The target is a Death-on-curing family protein from Alphaproteobacteria.

Target sequence: MTEPFWVSQAGVLRIHDLGLEIGGGAAGLRDAGLLASALARPVNLWAYGETDLFVLAAAYAEGIAGNHPFVDGNKRTGFMTADVFLARHGWLLSPVTDETHADMMVALARGQIDRGQAAAHFRDHAAPVP

Starting binder, a nanobody numbered sequentially along its chain: QVKLQESGGGLVQPGESLTLSCAVSVRLSKIYEVGWYRQAPGKQREMVASIDTDGNIYYLDSVKGRFTVSRDNTKNTVKLQMNSLKPEDTAIYYCNALRLEGFSVKRYWGQGTQVTVSS

Predicted complex (target, then binder):
Amino acid sequence: MTEPFWVSQAGVLRIHDLGLEIGGGAAGLRDAGLLASALARPVNLWAYGETDLFVLAAAYAEGIAGNHPFVDGNKRTGFMTADVFLARHGWLLSPVTDETHADMMVALARGQIDRGQAAAHFRDHAAPVP
Amino acid sequence: QVKLQESGGGLVQPGESLTLSCAVSVRLSKIYEVGWYRQAPGKQREMVASIDTDGNIYYLDSVKGRFTVSRDNTKNTVKLQMNSLKPEDTAIYYCNALRLEGFSVKRYWGQGTQVTVSS
Repeated sequence: MTEPFWVSQAGVLRIHDLGLEIGGGAAGLRDAGLLASALARPVNLWAYGETDLFVLAAAYAEGIAGNHPFVDGNKRTGFMTADVFLARHGWLLSPVTDETHADMMVALARGQIDRGQAAAHFRDHAAPVP
Repeated sequence: QVKLQESGGGLVQPGESLTLSCAVSVRLSKIYEVGWYRQAPGKQREMVASIDTDGNIYYLDSVKGRFTVSRDNTKNTVKLQMNSLKPEDTAIYYCNALRLEGFSVKRYWGQGTQVTVSS
């Protein structure tokens, strides 16, 4: 299994900035350590043998939304980071005009679904890059 | 929409070099990641090299040290310098861009340019 092209902390900060530009909210990184911890989750899973890209993407979403490192936009940033990770590895998530992805992220952040269920959501809404 | 136009492909001998160029129809500052994929006959398309907006670079293991991806934000171009070419590098090379549009990621492709390395 080739090591994935990880989304860097600088990359996540840029995703967060774009998310605020589009959807609003207060700027700010509340805790760089919480962000670093969130970004370590998928790397650690891979290091212990996880090869499923959708589980790794879900780990980004779970870690960022759950650790809440930003003032605002944590769920949005978590989702967009997972989306970018999948896209650079050959999977495009369906664009939606409804609440489908947002509802999944709310459920994940509230602990109503786990990482595996989030991975299934990403898998169900992804298509391979043509 | 983002339009991508490749140039620079051709027929070369093993060990020779080529430079592929890709013109991008929007400012590269609007593009999250840009790079190159290739597809050999009968194979799936694979990422060869890419560079994200923060300058992080990926190379496929088999091209590392021989290929260099770069971008010029002023000219809105992306280049792939291919040195020490081998017959195994024969493929159609596609320029590719990832753009964050709303809360979605979109991927754009060029038409491709043929690189043939004689055996």

The structures described here are computed models, and every change in binding is a prediction, not a measurement.

Trial 1 tested T53K in CDR2, with the starting design as the template, the best design so far against which each trial is compared. The edit was predicted to be deleterious, so the template stayed as it was. In the template, the binder's T53 hydrogen-bonded to the target's R14 and rested against it. The model could not settle on a position for K53, so no replacement contact can be claimed. A likely reason is charge: lysine and the target's R14 are both positive and should repel each other, whereas the small, neutral threonine sits comfortably beside the arginine.

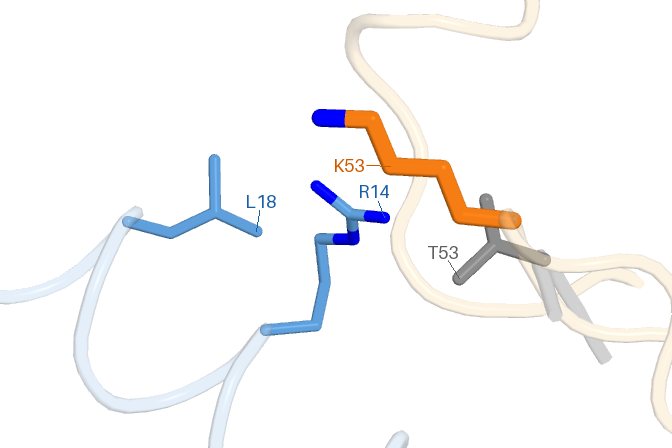
Close-up of T53K, with the old side chain in gray, the new one in orange and the target's R14 and L18 in blue. Here and below, any dashes link polar atoms that lie close in one sampled model; the text follows the consensus of the predictions, so the two can differ.

Trial 2 tested R107F, near the end of CDR3. It was predicted to be beneficial, and F107 became part of the template. The binder's R107 had lain against the target's L92 and V129, and its side chain had hydrogen-bonded to the backbone of A87. F107 gave up that hydrogen bond but kept both neighbors and added contact with the A87 side of the site. The probable explanation is polarity: these target residues are nonpolar, and an aromatic ring suits them better than a charged group.

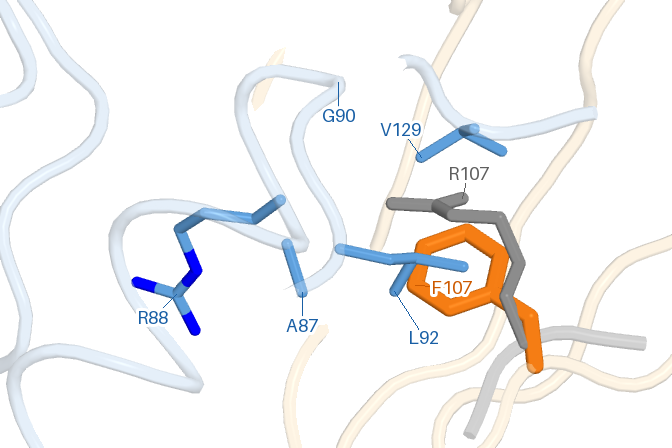
Close-up of R107F beside the target's A87, R88, G90, L92 and V129.

Trial 3 combined D54T in CDR2 with R99K in CDR3. Together they were predicted to improve binding by a large margin, and both were carried forward. The contacts do not explain why. The binder's D54 had touched the target's A10, hydrogen-bonded to the backbone of G11 and formed a salt bridge with R14; T54 kept only the contact with A10. Position 99 had no lasting contact with the target before or after. Elsewhere, the binder's L100 gained contact with the target's V84, but M47 lost R88, N56 lost a hydrogen bond to S8, and F103 lost G19. On paper this looks like a net loss, a reminder that counting interactions can mislead. Nor does the trial show which edit mattered.

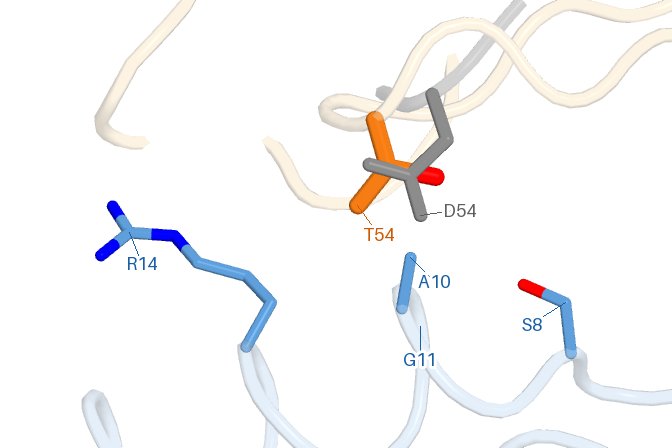
Close-up of D54T beside the target's S8, A10, G11 and R14.

Trial 4 paired K30M in CDR1 with G102L in CDR3. The pair was predicted to be strongly damaging, and neither edit was kept. Residue 30 met no target residue consistently in either form. The binder's G102 had made only slight contact with the target's I22, while L102 pressed against both I22 and R76. Yet its neighbor F103 lost I22 and M80, picking up F79 instead, and V105 lost A87. One plausible reading is that the bulk of leucine, where glycine had almost no side chain, disturbed the neighboring contacts. The new contacts did not make up for whatever was lost, though K30M was not tested separately here.

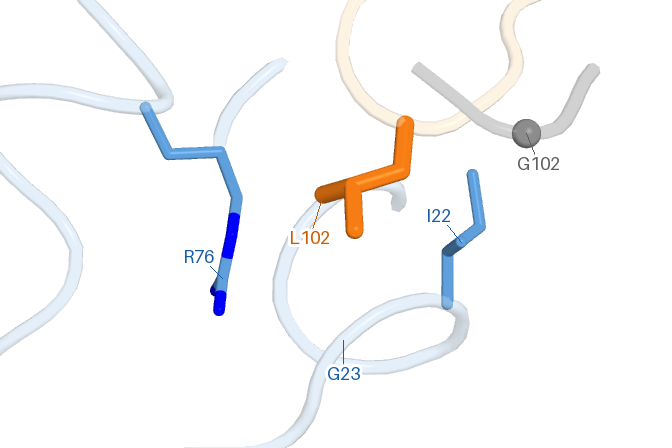
Close-up of G102L beside the target's I22, G23 and R76.

Trial 5 joined D52P in CDR2 to V105I in CDR3. This, too, was predicted to be highly deleterious, and the template did not change. The binder's D52 had formed a salt bridge with the target's R88; P52 has no charge and only grazed that arginine. I105, by contrast, kept V105's contacts with the target's D83, V84 and A87 and added L92. The lost charge pair is therefore the likelier cause, although the two edits were never separated. The binder's T53 also lost its contact with R14, and L100 its contact with V84.

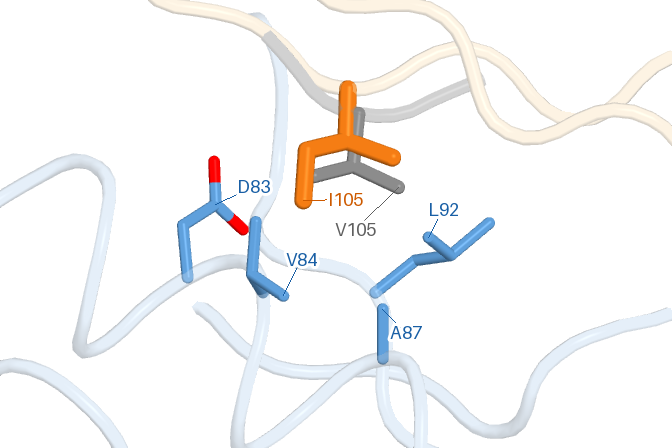
Close-up of V105I beside the target's D83, V84, A87 and L92.

Trial 6 tested L98V, at the start of CDR3. It was predicted to impair binding severely and was dropped. In the template, L98 lightly touched the target's V84, A87 and R88. V98 held none of them reliably, and the binder's L100 also lost V84, while M47 gained R88. Valine is just as nonpolar as leucine but shorter, so reach is the probable shortfall.

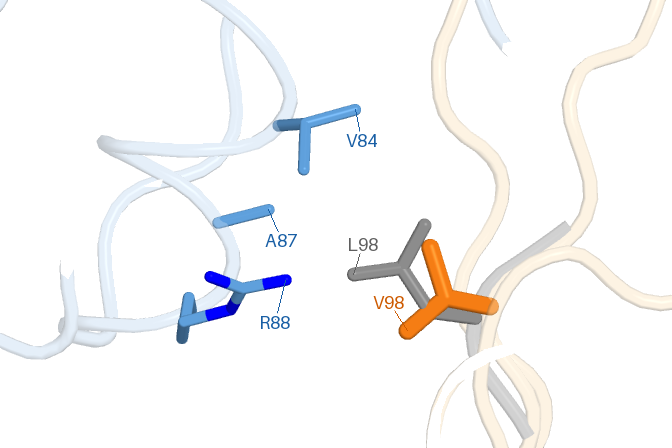
Close-up of L98V beside the target's V84, A87 and R88.

Trial 7 tested K30R in CDR1. The edit was predicted to be neutral, and the template was retained. Neither K30 nor R30 made a lasting contact with the target, and the positive charge was preserved, so little change is unsurprising. The one difference elsewhere was a new contact between the binder's N56 and the target's F5.

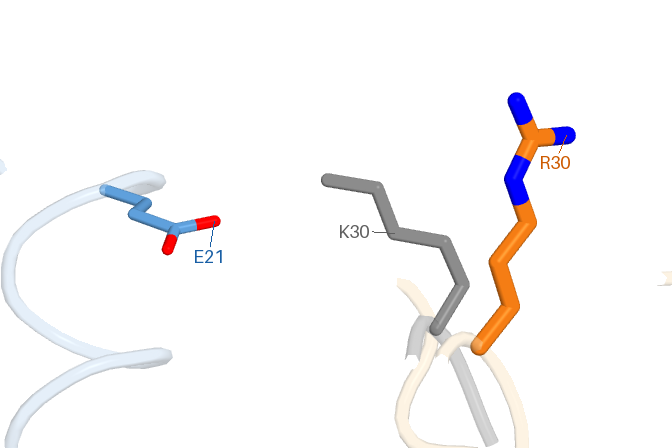
Close-up of K30R, with the target's E21 shown.

Trial 8 returned to position 98 with L98E. The prediction was again strongly unfavorable, and L98 stayed. E98 kept only a faint contact with the target's R88 and lost V84 and A87. Opposite charges might have been expected to help here, but no salt bridge appeared in the model. Placing a charged group beside nonpolar V84 and A87 probably carries a cost. The binder's N56 and Y58 gained contacts with the target's S8 and R88, respectively, but L100 lost V84.

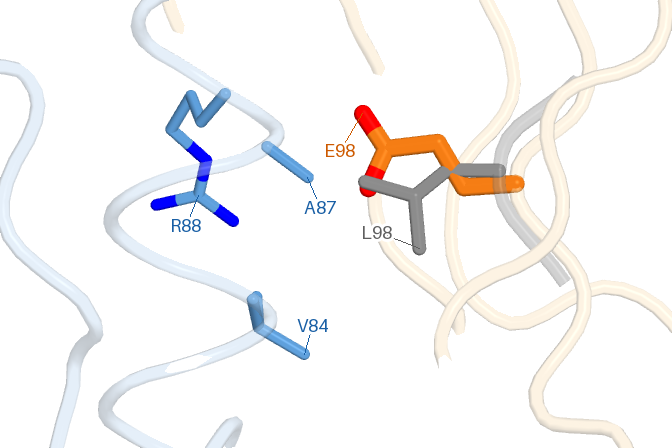
Close-up of L98E beside the target's V84, A87 and R88.

Trial 9 made two edits in CDR2, N56S and Y58V. Together they were predicted to be deleterious, and the template was left alone. The binder's N56 had lightly touched the target's F5, W6 and S8, whereas S56 reached only S8. V58 still lay against F5, as Y58 had. Both new side chains are smaller, which may have weakened this edge of the interface, but the trial cannot divide the blame. Among the other shifts, the binder's T53 lost R14, and L100 exchanged V84 for I15.

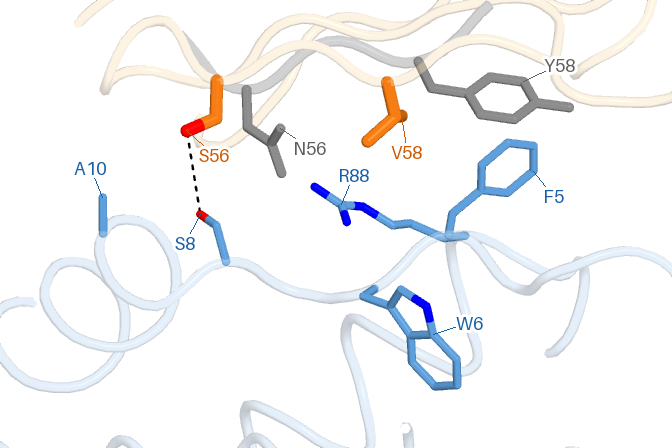
Close-up of N56S and Y58V beside the target's F5, W6, S8, A10 and R88.

Trial 10 tested L98H. It was predicted to be damaging, though less so than valine or glutamate at the same position, and it was not adopted. H98 settled against the target's R88 but lost the light contacts with V84 and A87. The binder's Y32 also lost its hydrogen bond to the backbone of G11. Histidine is more polar than leucine, which probably makes it a poorer partner for the nonpolar residues here.

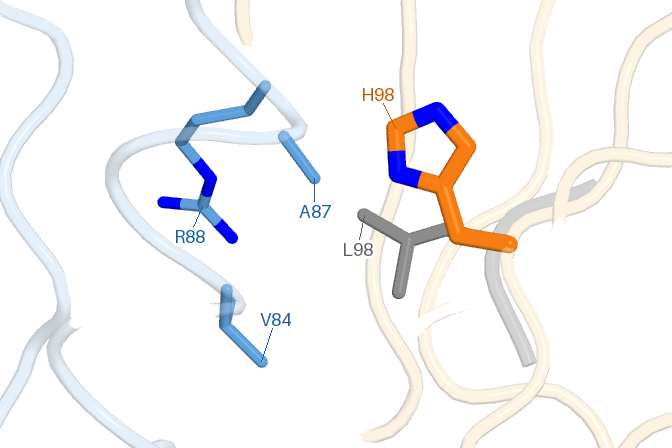
Close-up of L98H beside the target's V84, A87 and R88.

Trial 11 tested S104L in CDR3. The edit was predicted to be advantageous, and L104 joined the template. The binder's S104 had only brushed the target's D83 and P95, while L104 nestled against F79, L93 and P95. A larger, nonpolar side chain plausibly makes better use of these nonpolar neighbors than a small, polar serine. The binder's M47 and F103 also gained contact with the target's R88 and G19, respectively.

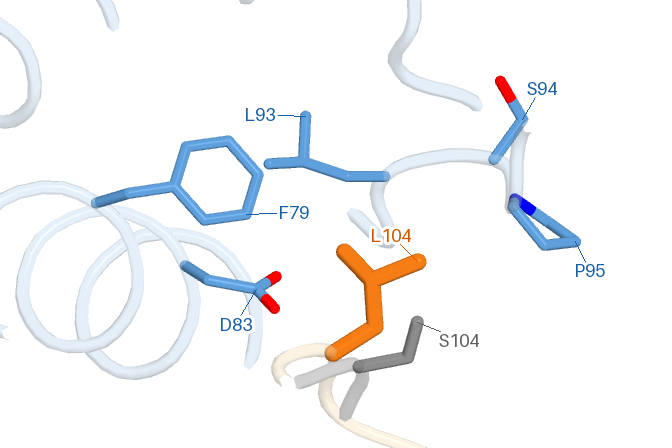
Close-up of S104L beside the target's F79, D83, L93, S94 and P95.

Trial 12 combined I57L in CDR2 with L98M in CDR3. The combination was predicted to improve binding, and both edits were carried forward. I57 had made only slight contact with the target's F5, and L57 made none that lasted. M98, however, turned L98's light touches on V84 and A87 into firmer contacts and also engaged R88. Methionine is nonpolar, long and flexible, which probably suits this spot, though I57L was not ruled out as a contributor. The binder's N56 and Y58 also gained hydrogen bonds to the target's S8 and R88, respectively; M47 moved from R88 to F5, and W109 lost V129.

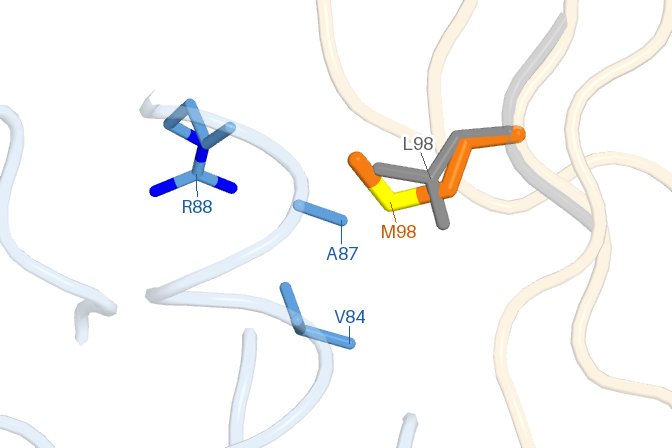
Close-up of L98M beside the target's V84, A87 and R88.

Trial 13 paired S29Q in CDR1 with F103L in CDR3. The result was predicted to be neutral, so the template was kept. Residue 29 hydrogen-bonds to the target's R14 through its own backbone, and Q29 preserved that bond. L103 kept F103's contacts with the target's I22, R76 and M80 but lost G19 and G23. Leucine is nonpolar like phenylalanine, which may be why the smaller side chain was tolerated. The binder's W109 lost P130.

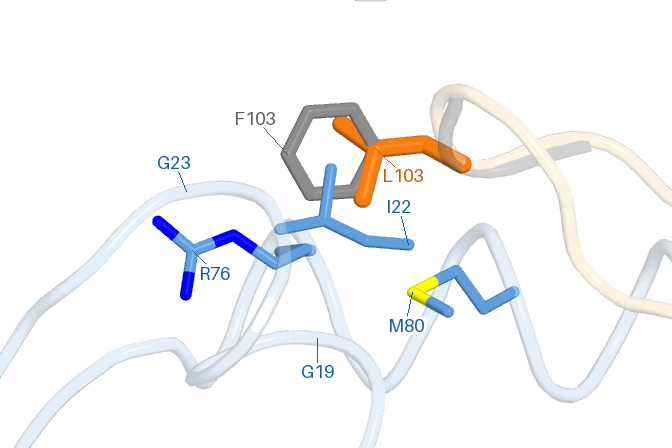
Close-up of F103L beside the target's G19, I22, G23, R76 and M80.

Trial 14 combined Y32S in CDR1 with Y58H in CDR2. It was predicted to be severely damaging, and neither edit was kept. The binder's Y32 had rested against the target's G11, R14, I15 and V84, and its side chain had hydrogen-bonded to the backbone of G11. S32 retained only a glancing contact with V84. H58, in contrast, kept Y58's contact with F5 and R88 and its hydrogen bond to R88. The loss of the large aromatic side chain at position 32 is thus the likelier cause, though not a proven one. The salt bridge between the binder's D52 and the target's R88 also disappeared.

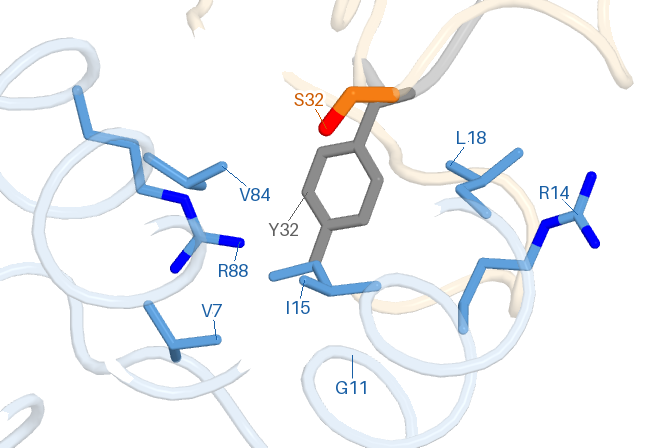
Close-up of Y32S beside the target's V7, G11, R14, I15, L18, V84 and R88.

Trial 15 made two neighboring edits in CDR3, F103W and L104V. The pair was predicted to be neutral, and the template stood. W103 shifted to a different set of target residues, K75, R76, F79, D98, H101, A102 and M105, keeping only R76 from before. V104 retained L93 but lost F79 and P95. Gains at one position may have offset losses at the other, but the trial cannot show this.

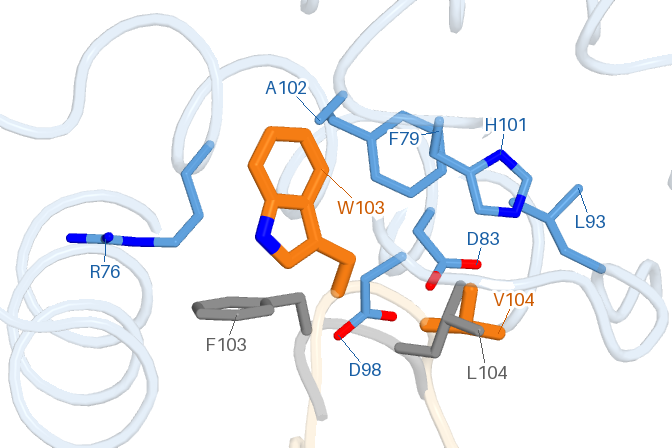
Close-up of F103W and L104V beside the target's R76, F79, D83, L93, D98, H101 and A102.

The overall best is therefore the design formed in trial 12, carrying D54T, I57L, L98M, R99K, S104L and R107F. It is predicted to bind far better than the starting design.

Final design: QVKLQESGGGLVQPGESLTLSCAVSVRLSKIYEVGWYRQAPGKQREMVASIDTTGNLYYLDSVKGRFTVSRDNTKNTVKLQMNSLKPEDTAIYYCNAMKLEGFLVKFYWGQGTQVTVSS

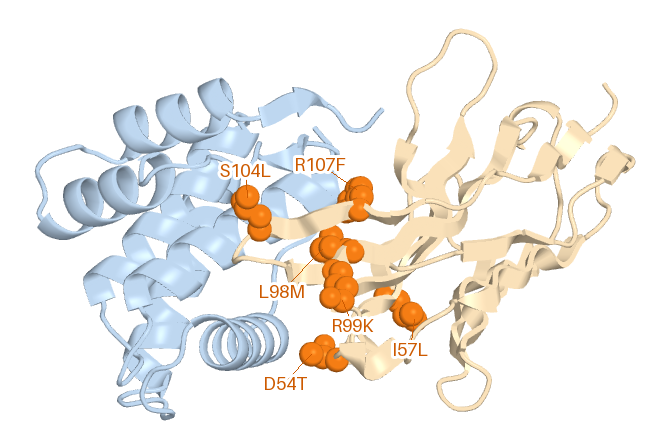
The whole final complex, with the target in pale blue, the binder in pale orange and the side chains that differ from the start as orange spheres.

For this target, the predictions favor a CDR3 rich in nonpolar side chains. Position 107 favors an aromatic ring against the target's A87, L92 and V129, and position 104 favors leucine against F79, L93 and P95. Position 98 appears the most demanding: valine, glutamate and histidine all fared worse than leucine, while methionine did well alongside I57L. A long, flexible, nonpolar side chain is the best guess there. Position 103 seems more forgiving, since leucine and tryptophan were tolerated in paired trials. Glycine looks preferable to leucine at position 102, with the caveat that K30M was changed at the same time.

Around the target's arginines, charge and size both matter. The predictions favor a small, neutral threonine over lysine at position 53, near R14. They also suggest keeping an acid at position 52 to pair with R88, and a tyrosine at position 32 to cover G11, R14, I15 and V84, although each was tested only alongside another edit. The binder's E33 also forms a salt bridge with R88 in the final model, but it was never varied. Yet a salt bridge is no guarantee of value: D54T gave one up in a pair that was predicted to be much better. What to avoid, then, is positive charge beside R14, short or polar side chains at position 98, and judging an edit by its contacts alone.